The starting design is a 94-residue minibinder that lays a four-stranded sheet against helices and loops of its target, an HD/PDEase domain-containing protein from the Parcubacteria group.

Target: MVALKLAKYNFPDTIIAAALTHDVLEDTDFGEEKLKEQLGSEVLEIVKAVTNDDSLPWEEKKKKYVETVRNGSDGAKAVAVADKIHNLESLMIAHAEQGPELWKKFNRGKEQKLWFENEVLKMFKQTWQHPLVDEYEGLLEQEKKLD

Starting design: SVRIRRVGGNRVIMLVIERKNGKIIIRAFARDSNGKVGYEEISVSSNASEEEVREALQKMLDALKKVFPDKPELIEKLEEAMKEAEKEVLEMIN

In silico complex, binder last:
């Protein structure tokens, strides 16, 4: 879980709260105003930084995500990398069960997924020194080897 | 809703309750004075009965209590948080 991974690294409670709510702006009626009211501006800015702009075509959406996190706080980077790690851990489990059929779930396939994930890794390496970046890199190397 | 309850001595409870895809999802995070953490997530149907809501939250509470067996003050606050969560979830259903 994203929140638990960040708690392991002793991130502040505001960052843990952001991790618990990192996807609320994607899938709910929760809204920015309510999130700011309940958790404050720092949490809102982190959650916004890690929320895709679904109004954009796929490649533009992913490029915007990378640049928003690049310009975000260390808290935004922490939430972003922990979310990516969780997604890759879930992917490894799914691939062990489904094999190569897994890639049919991704509209753009394995190659475009890897392109985005490598762009995220490059951004982290340029902007942030943290053990979670090494963990993410290791998982990406494993993903590359999957058939 | 999102709630943070600070219990003192580095102890905290965070509770997230949201409606998503015909369900109500409850996430609970807790940390004790030693930094040990517990996390539980459950969901109930938006059409769940009062009894189903209570049973789900009791399971969540029981799981969190297993993480913190020797922390009576934190457990008391977890029990209070689950009662508040029950009221909020029932309002969302009604």
């Amino acid at each position: 879980m994203v929140a638990l991974k960040l708690a392991k690294y002793n991130f502040p409670d505001t960052i843990i709260a952001a991790a618990l709510t990192h996807d609320v702006l994607e899938d709910t009626d929760f809204g920015e105003e309510k999130l700011k009211e309940q958790l404050g501006s720092e949490v809102l800015e982190i959650v916004k930084a890690v929320t895709n702009d679904d109004s954009l075509p796929w490649e533009e959406k992913k490029k915007k995500y990378v640049e928003t996190v690049r310009n975000g706080s260390d808290g935004a980077k922490a939430v972003a990398v922990a979310d990516k790690i969780h997604n890759l851990e879930s992917l490894m489990i799914a691939h062990a069960e489904q094999g190569p059929e897994l890639w049919k779930k991704f509209n753009r396939g394995k190659e475009q997924k890897l392109w985005f994930e490598n762009e995220v890794l490059k951004m982290f390496k340029q902007t942030w020194q943290h053990p979670l970046v090494d963990e993410y890199e290791g998982l990406l190397e494993q993903e590359k080897k999957l058939d | 809703s999102v709630r943070i309850r600070r219990v003192g001595g580095n102890r905290v409870i965070m509770l997230v309750i949201e409606r998503k895809n015909g369900k109500i999802i409850i996430r609970a995070f807790a940390r004790d004075s030693n930094g040990k953490v517990g996390y539980e997530e459950i969901s109930v149907s938006s059409n769940a009965s009062e009894e189903e809501v209570r049973e789900a939250l009791q399971k969540m509470l029981d799981a969190l209590k297993k993480v913190f067996p020797d922390k009576p003050e934190l457990i008391e606050k977890l029990e209070e948080a689950m009662k508040e969560a029950e009221k909020e979830v029932l309002e969302m259903i009604n």

The binder's Met14, Val16, Phe29, Val37 and Tyr39 cover a largely nonpolar patch that includes the target's Leu4, Ala7, Ile16 and Leu20. Charged binder residues flank this patch: Arg6 and Arg31 pair with target Asp13, and Lys20 and Arg27 with target Asp23. All structures and outcomes here are computer predictions, not measurements.

## Variant 1: V37P/P69K

Binder Val37, on strand 4, rests against the target's Leu4 and Ala7, while Pro69 lies in a loop with no lasting target contact. What happens when the first becomes proline and the second lysine?

Result: Predicted affinity rises sharply, and this variant becomes the current lead. Pro37 touches the same residues as valine did, and Lys69 stays clear of the target. The contacts do not explain the gain, and this comparison cannot divide it between the mutations.

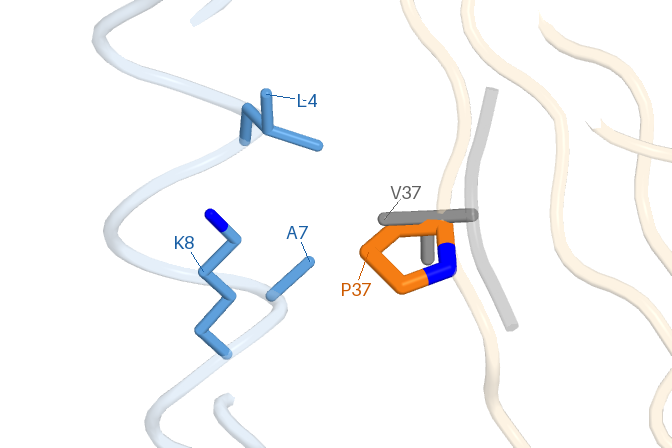
V37P beside target Leu4, Ala7 and Lys8, with the old side chain gray, the new one orange and target residues blue. The close-ups each come from a single predicted structure, whose polar contacts are dashed; some don't hold up in repeat predictions, and the text doesn't count them.

## Variant 2: F29Y/P37A

Binder Phe29, on strand 3, lies against target Ala7, Ile16 and Leu20, and Pro37 against Leu4 and Ala7. How does the design take an added hydroxyl at 29 and a smaller side chain at 37?

Result: The pair is predicted to be harmless, and the lead stays as it is. Tyr29 keeps the ring's contacts, Ala37 only grazes its neighbors, and binder Lys20 gains a salt bridge to target Glu26. Opposing effects could be cancelling.

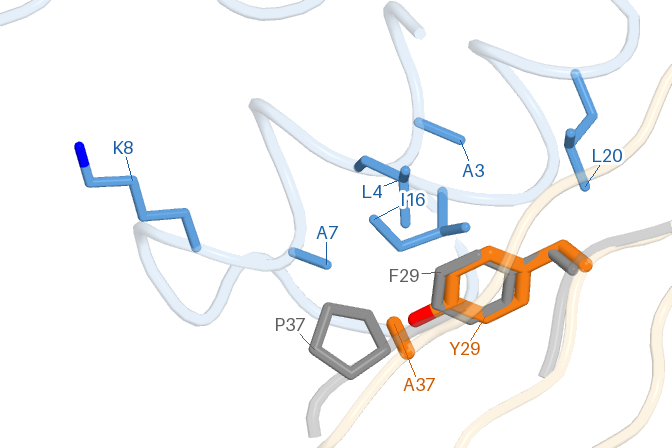
F29Y/P37A with target Ala3, Leu4, Ala7, Lys8, Ile16 and Leu20.

## Variant 3: M14W

On strand 2, the binder's flexible Met14 fits against target Asp13, Ile16, Ala17 and Leu20. What does a large, rigid tryptophan do here?

Result: Predicted binding is weaker. Trp14 keeps Ala17 and Leu20 and reaches target Leu39, but leaves Asp13 and Ile16. The binder shifts, and its Val2 trades target Thr21, Gln38 and Leu39 for Val24. The indole is probably too bulky to sit where methionine did.

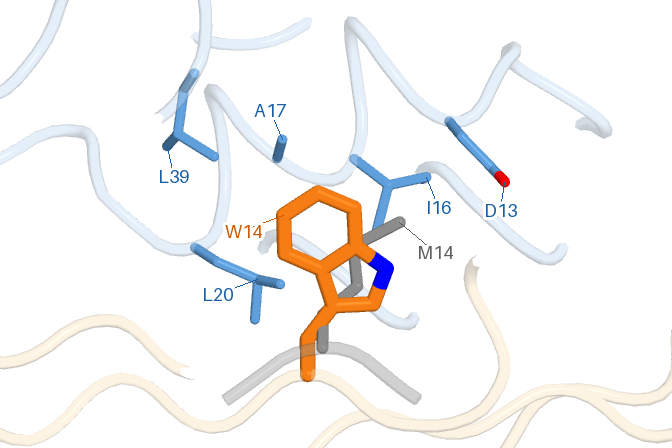
M14W among target Asp13, Ile16, Ala17, Leu20 and Leu39.

## Variant 4: R19M/R27Y

Binder Arg19, on strand 2, just brushes target Thr28. Arg27, on strand 3, forms a salt bridge with target Asp23 and a hydrogen bond to the backbone of Leu20. What follows when both lose their charge?

Result: Predicted affinity falls steeply. Met19 still brushes Thr28, while Tyr27 makes neither polar link and scarcely reaches Leu20. Losing those links is the likelier cause, though neither mutation is tested alone.

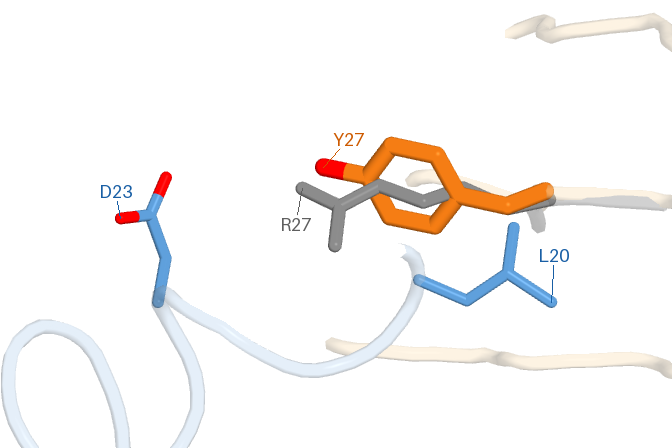
R27Y near target Leu20 and Asp23.

## Variant 5: S1T

Ser1 begins the binder's first strand, in glancing contact with target Phe30 and Gln38. Does threonine's extra methyl group matter?

Result: The mutation is predicted to be harmful. Thr1 touches the same residues just as lightly, so the contacts offer no explanation.

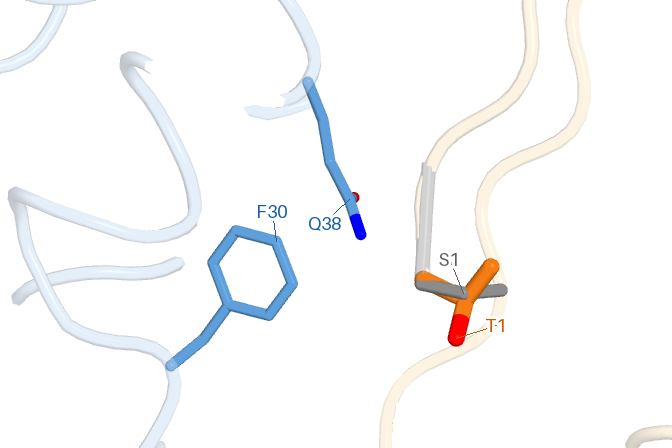
S1T beside target Phe30 and Gln38.

## Variant 6: K69P

The binder's Lys69 sits in a loop away from the target. What happens if it returns to proline while Pro37 stays?

Result: Predicted binding weakens, so Lys69 contributes to the current lead. Pro69 makes no lasting contact either, yet the interface rearranges: binder Val2 leaves target Thr21, Gln38 and Leu39 for Val24, and Ile4 picks up target Phe30. An indirect effect through the binder's own shape is plausible.

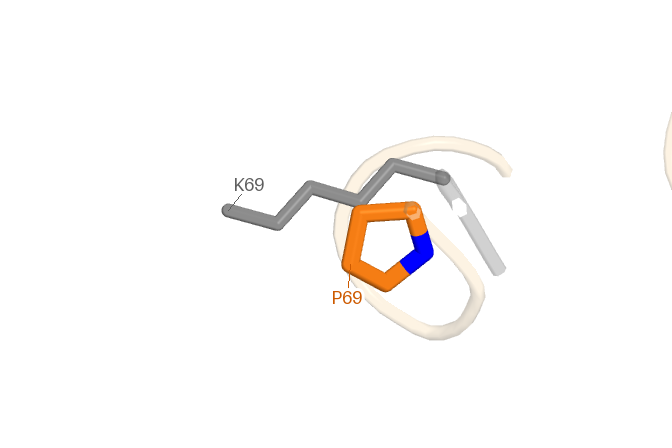
K69P, with no target residue close enough to be drawn.

## Variant 7: P37V

Binder Pro37 nestles against target Leu4 and Ala7. What if it returns to valine while Lys69 stays?

Result: Predicted affinity falls. Val37 holds Leu4 but loses Ala7, although it reached both in the starting design. Proline's compact ring may suit this spot better than a branched side chain. Each mutation from variant 1 therefore earns its place in the lead.

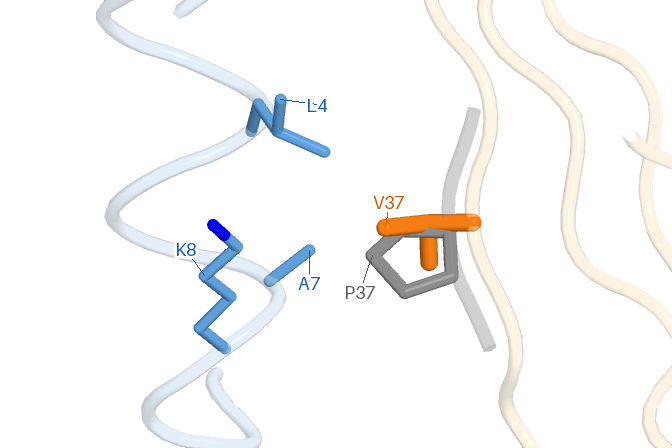
P37V beside target Leu4, Ala7 and Lys8.

## Variant 8: R31Y

Binder Arg31, on strand 3, forms a salt bridge with target Asp13. Can tyrosine stand in for it?

Result: Predicted binding is far weaker, and no reliable bound arrangement emerges. A neutral ring cannot pair with the aspartate's charge, which probably accounts for some of the loss, and its bulk may add to it.

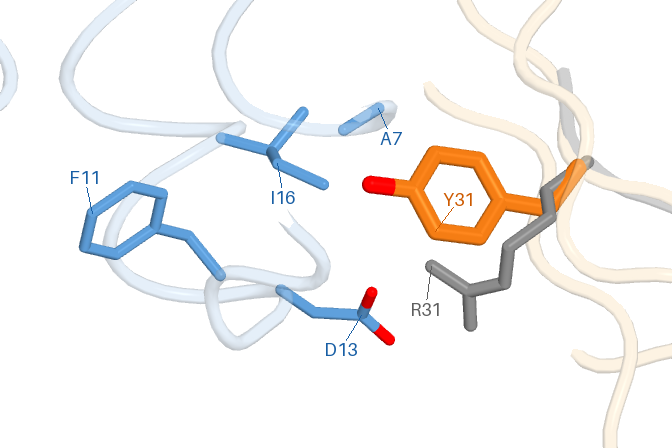
R31Y, laid onto the earlier design's pose, near target Ala7, Phe11, Asp13 and Ile16.

## Variant 9: M14K/V16L

The binder's Met14 contacts target Asp13, Ile16, Ala17 and Leu20, and its strand 2 neighbor Val16 contacts Leu20 and Thr21. How do a positive charge and a longer branch fare here?

Result: The pair is predicted to be very harmful, and the binder's placement becomes uncertain. Lysine may bury its charge against nonpolar residues despite the nearby Asp13, or leucine may crowd the site. Their effects cannot be separated.

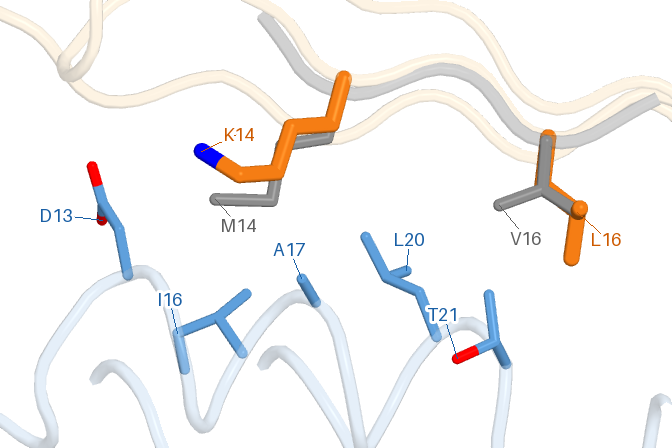
M14K/V16L with target Asp13, Ile16, Ala17, Leu20 and Thr21.

## Variant 10: R19L/Y39W

Binder Arg19 lightly touches target Thr28, and Tyr39, on strand 4, leans on target Leu4 and Leu20. What comes of making both more hydrophobic?

Result: Predicted affinity drops a long way, with no dependable model of the complex. Tryptophan could be too large, or Arg19 could matter more than its light contact suggests. Variant 4 also removed that arginine, likewise alongside another mutation.

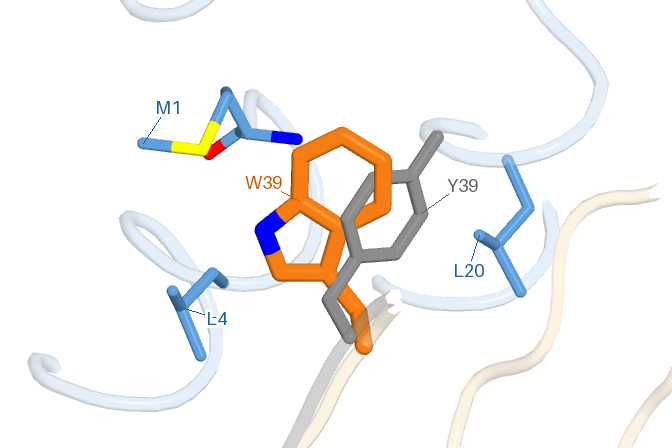
Y39W, laid onto the earlier design's pose, near target Met1, Leu4 and Leu20.

## Variant 11: F29Y

Binder Phe29 sits on target Ala7, Ile16 and Leu20. What does tyrosine do when Pro37 remains in place?

Result: This time predicted binding is weaker. Tyr29 keeps the same partners, but the binder shifts, its Val2 moving from target Thr21, Gln38 and Leu39 to Val24 and Asp27. Since the same mutation was tolerated alongside Ala37, the hydroxyl may need room that the smaller residue provides.

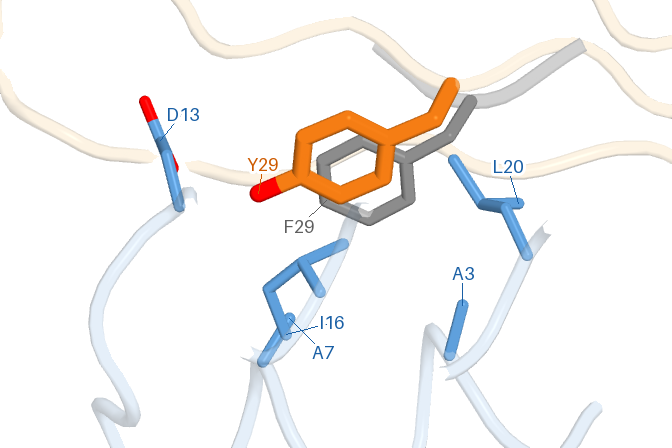
F29Y among target Ala3, Ala7, Asp13, Ile16 and Leu20.

## Variant 12: V2A/Y39K

Binder Val2, on strand 1, contacts target Thr21, Phe30 and Leu39 and makes a backbone hydrogen bond to Gln38. Binder Tyr39 covers target Leu4 and Leu20. What if the valine shrinks and the tyrosine becomes lysine?

Result: Predicted binding is much weaker, and the binder finds no convincing position. Alanine offers less nonpolar surface, and lysine brings a charge toward the leucines. Either or both could be responsible.

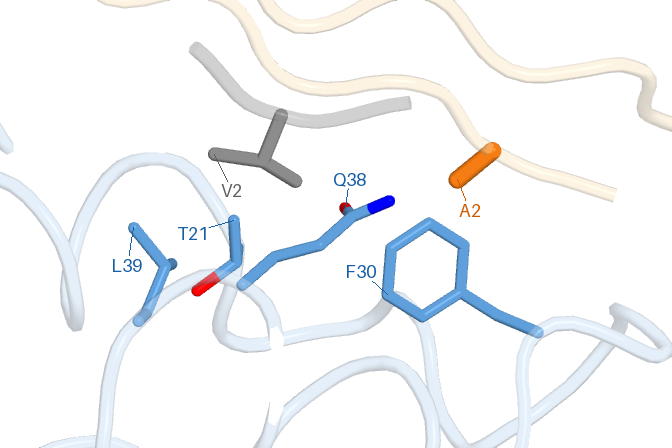
V2A, laid onto the earlier design's pose, near target Thr21, Phe30, Gln38 and Leu39.

## Variant 13: E18F

Binder Glu18, on strand 2, lies close to target Asp23, which is also negative. What does phenylalanine do in its place?

Result: Predicted affinity rises, and this variant becomes the current lead. Phe18 settles against target Val24 and Thr28. Binder Arg19 now lies against target Asp29 and hydrogen bonds with it, including backbone to backbone, while Val2 loses Thr21. The gain probably combines relief of charge repulsion with a closer fit to this loop.

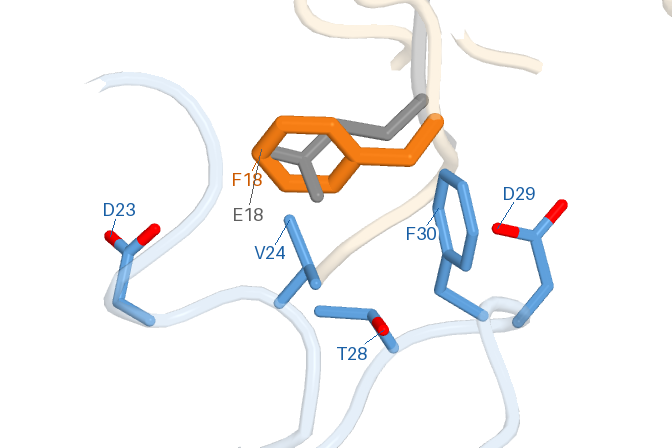
E18F beside target Asp23, Val24, Thr28, Asp29 and Phe30.

## Variant 14: F18M/R31L

The binder's Phe18 rests on target Val24 and Thr28, and Arg31 pairs with target Asp13. How do methionine and leucine compare?

Result: Together they are predicted to be harmful. Met18 keeps both contacts and adds target Phe30, whereas Leu31 only skims Ala7 and Asp13. The lost salt bridge is the likelier cause, in keeping with variant 8, but methionine's share is unknown.

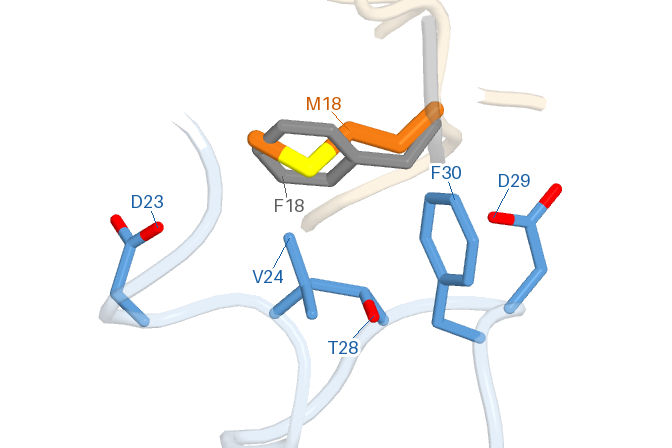
F18M beside target Asp23, Val24, Thr28, Asp29 and Phe30.

## Variant 15: Y39L

In the current lead, binder Tyr39 touches target Met1, Leu4 and Leu20. What changes with a smaller, nonaromatic leucine?

Result: Predicted affinity holds about level, and the lead is unchanged. The new leucine reaches only Leu4, but binder Arg27 now packs against target Leu20, and Val2 against Thr21 and Gln38. These contacts may compensate, and the aromatic ring appears dispensable.

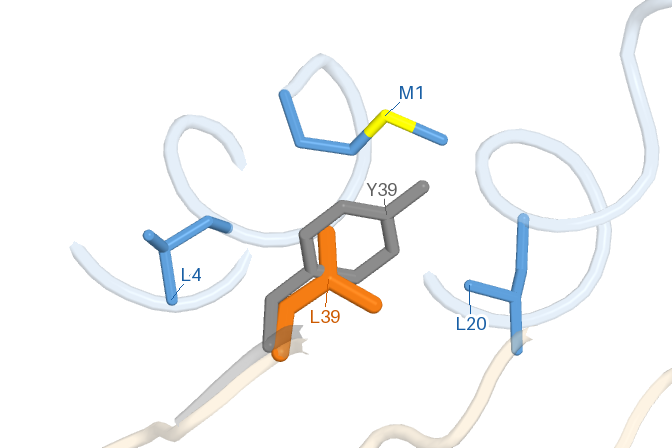
Y39L near target Met1, Leu4 and Leu20.

## What this target wants

The best design is variant 13, which carries E18F/V37P/P69K and is predicted to bind far more strongly than the starting design.

Final design: SVRIRRVGGNRVIMLVIFRKNGKIIIRAFARDSNGKPGYEEISVSSNASEEEVREALQKMLDALKKVFKDKPELIEKLEEAMKEAEKEVLEMIN

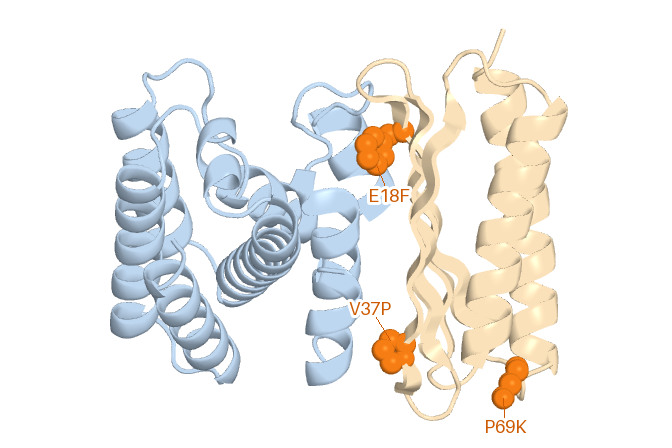
The final complex, with the target pale blue, the binder pale orange and side chains that differ from the start as orange spheres.

The predictions favor a nonpolar center that fits without crowding. The binder's Met14, Val16 and Phe29 cover the target surface around Ile16 and Leu20, and Pro37 sits on Leu4 and Ala7. Binder position 39 accepts tyrosine or leucine, while Val2 and Ile4 meet the target's Leu39.

Around that center, the predictions favor keeping binder Arg31 opposite target Asp13 and, on less direct evidence, Arg27 opposite Asp23. At binder position 18 they prefer phenylalanine to glutamate, with the ring on target Val24 and Thr28 and the neighboring Arg19 engaging Asp29. They also prefer Ser1 and Lys69 in the binder, for reasons the contacts do not reveal.

The changes they disfavor are a bulky ring at binder position 14, tyrosine at 29 while Pro37 is present, a negative charge near target Asp23, and loss of the arginines that face the aspartates. Lysine on the nonpolar patch and tryptophan at 39 also look risky, though each was tried only with another mutation.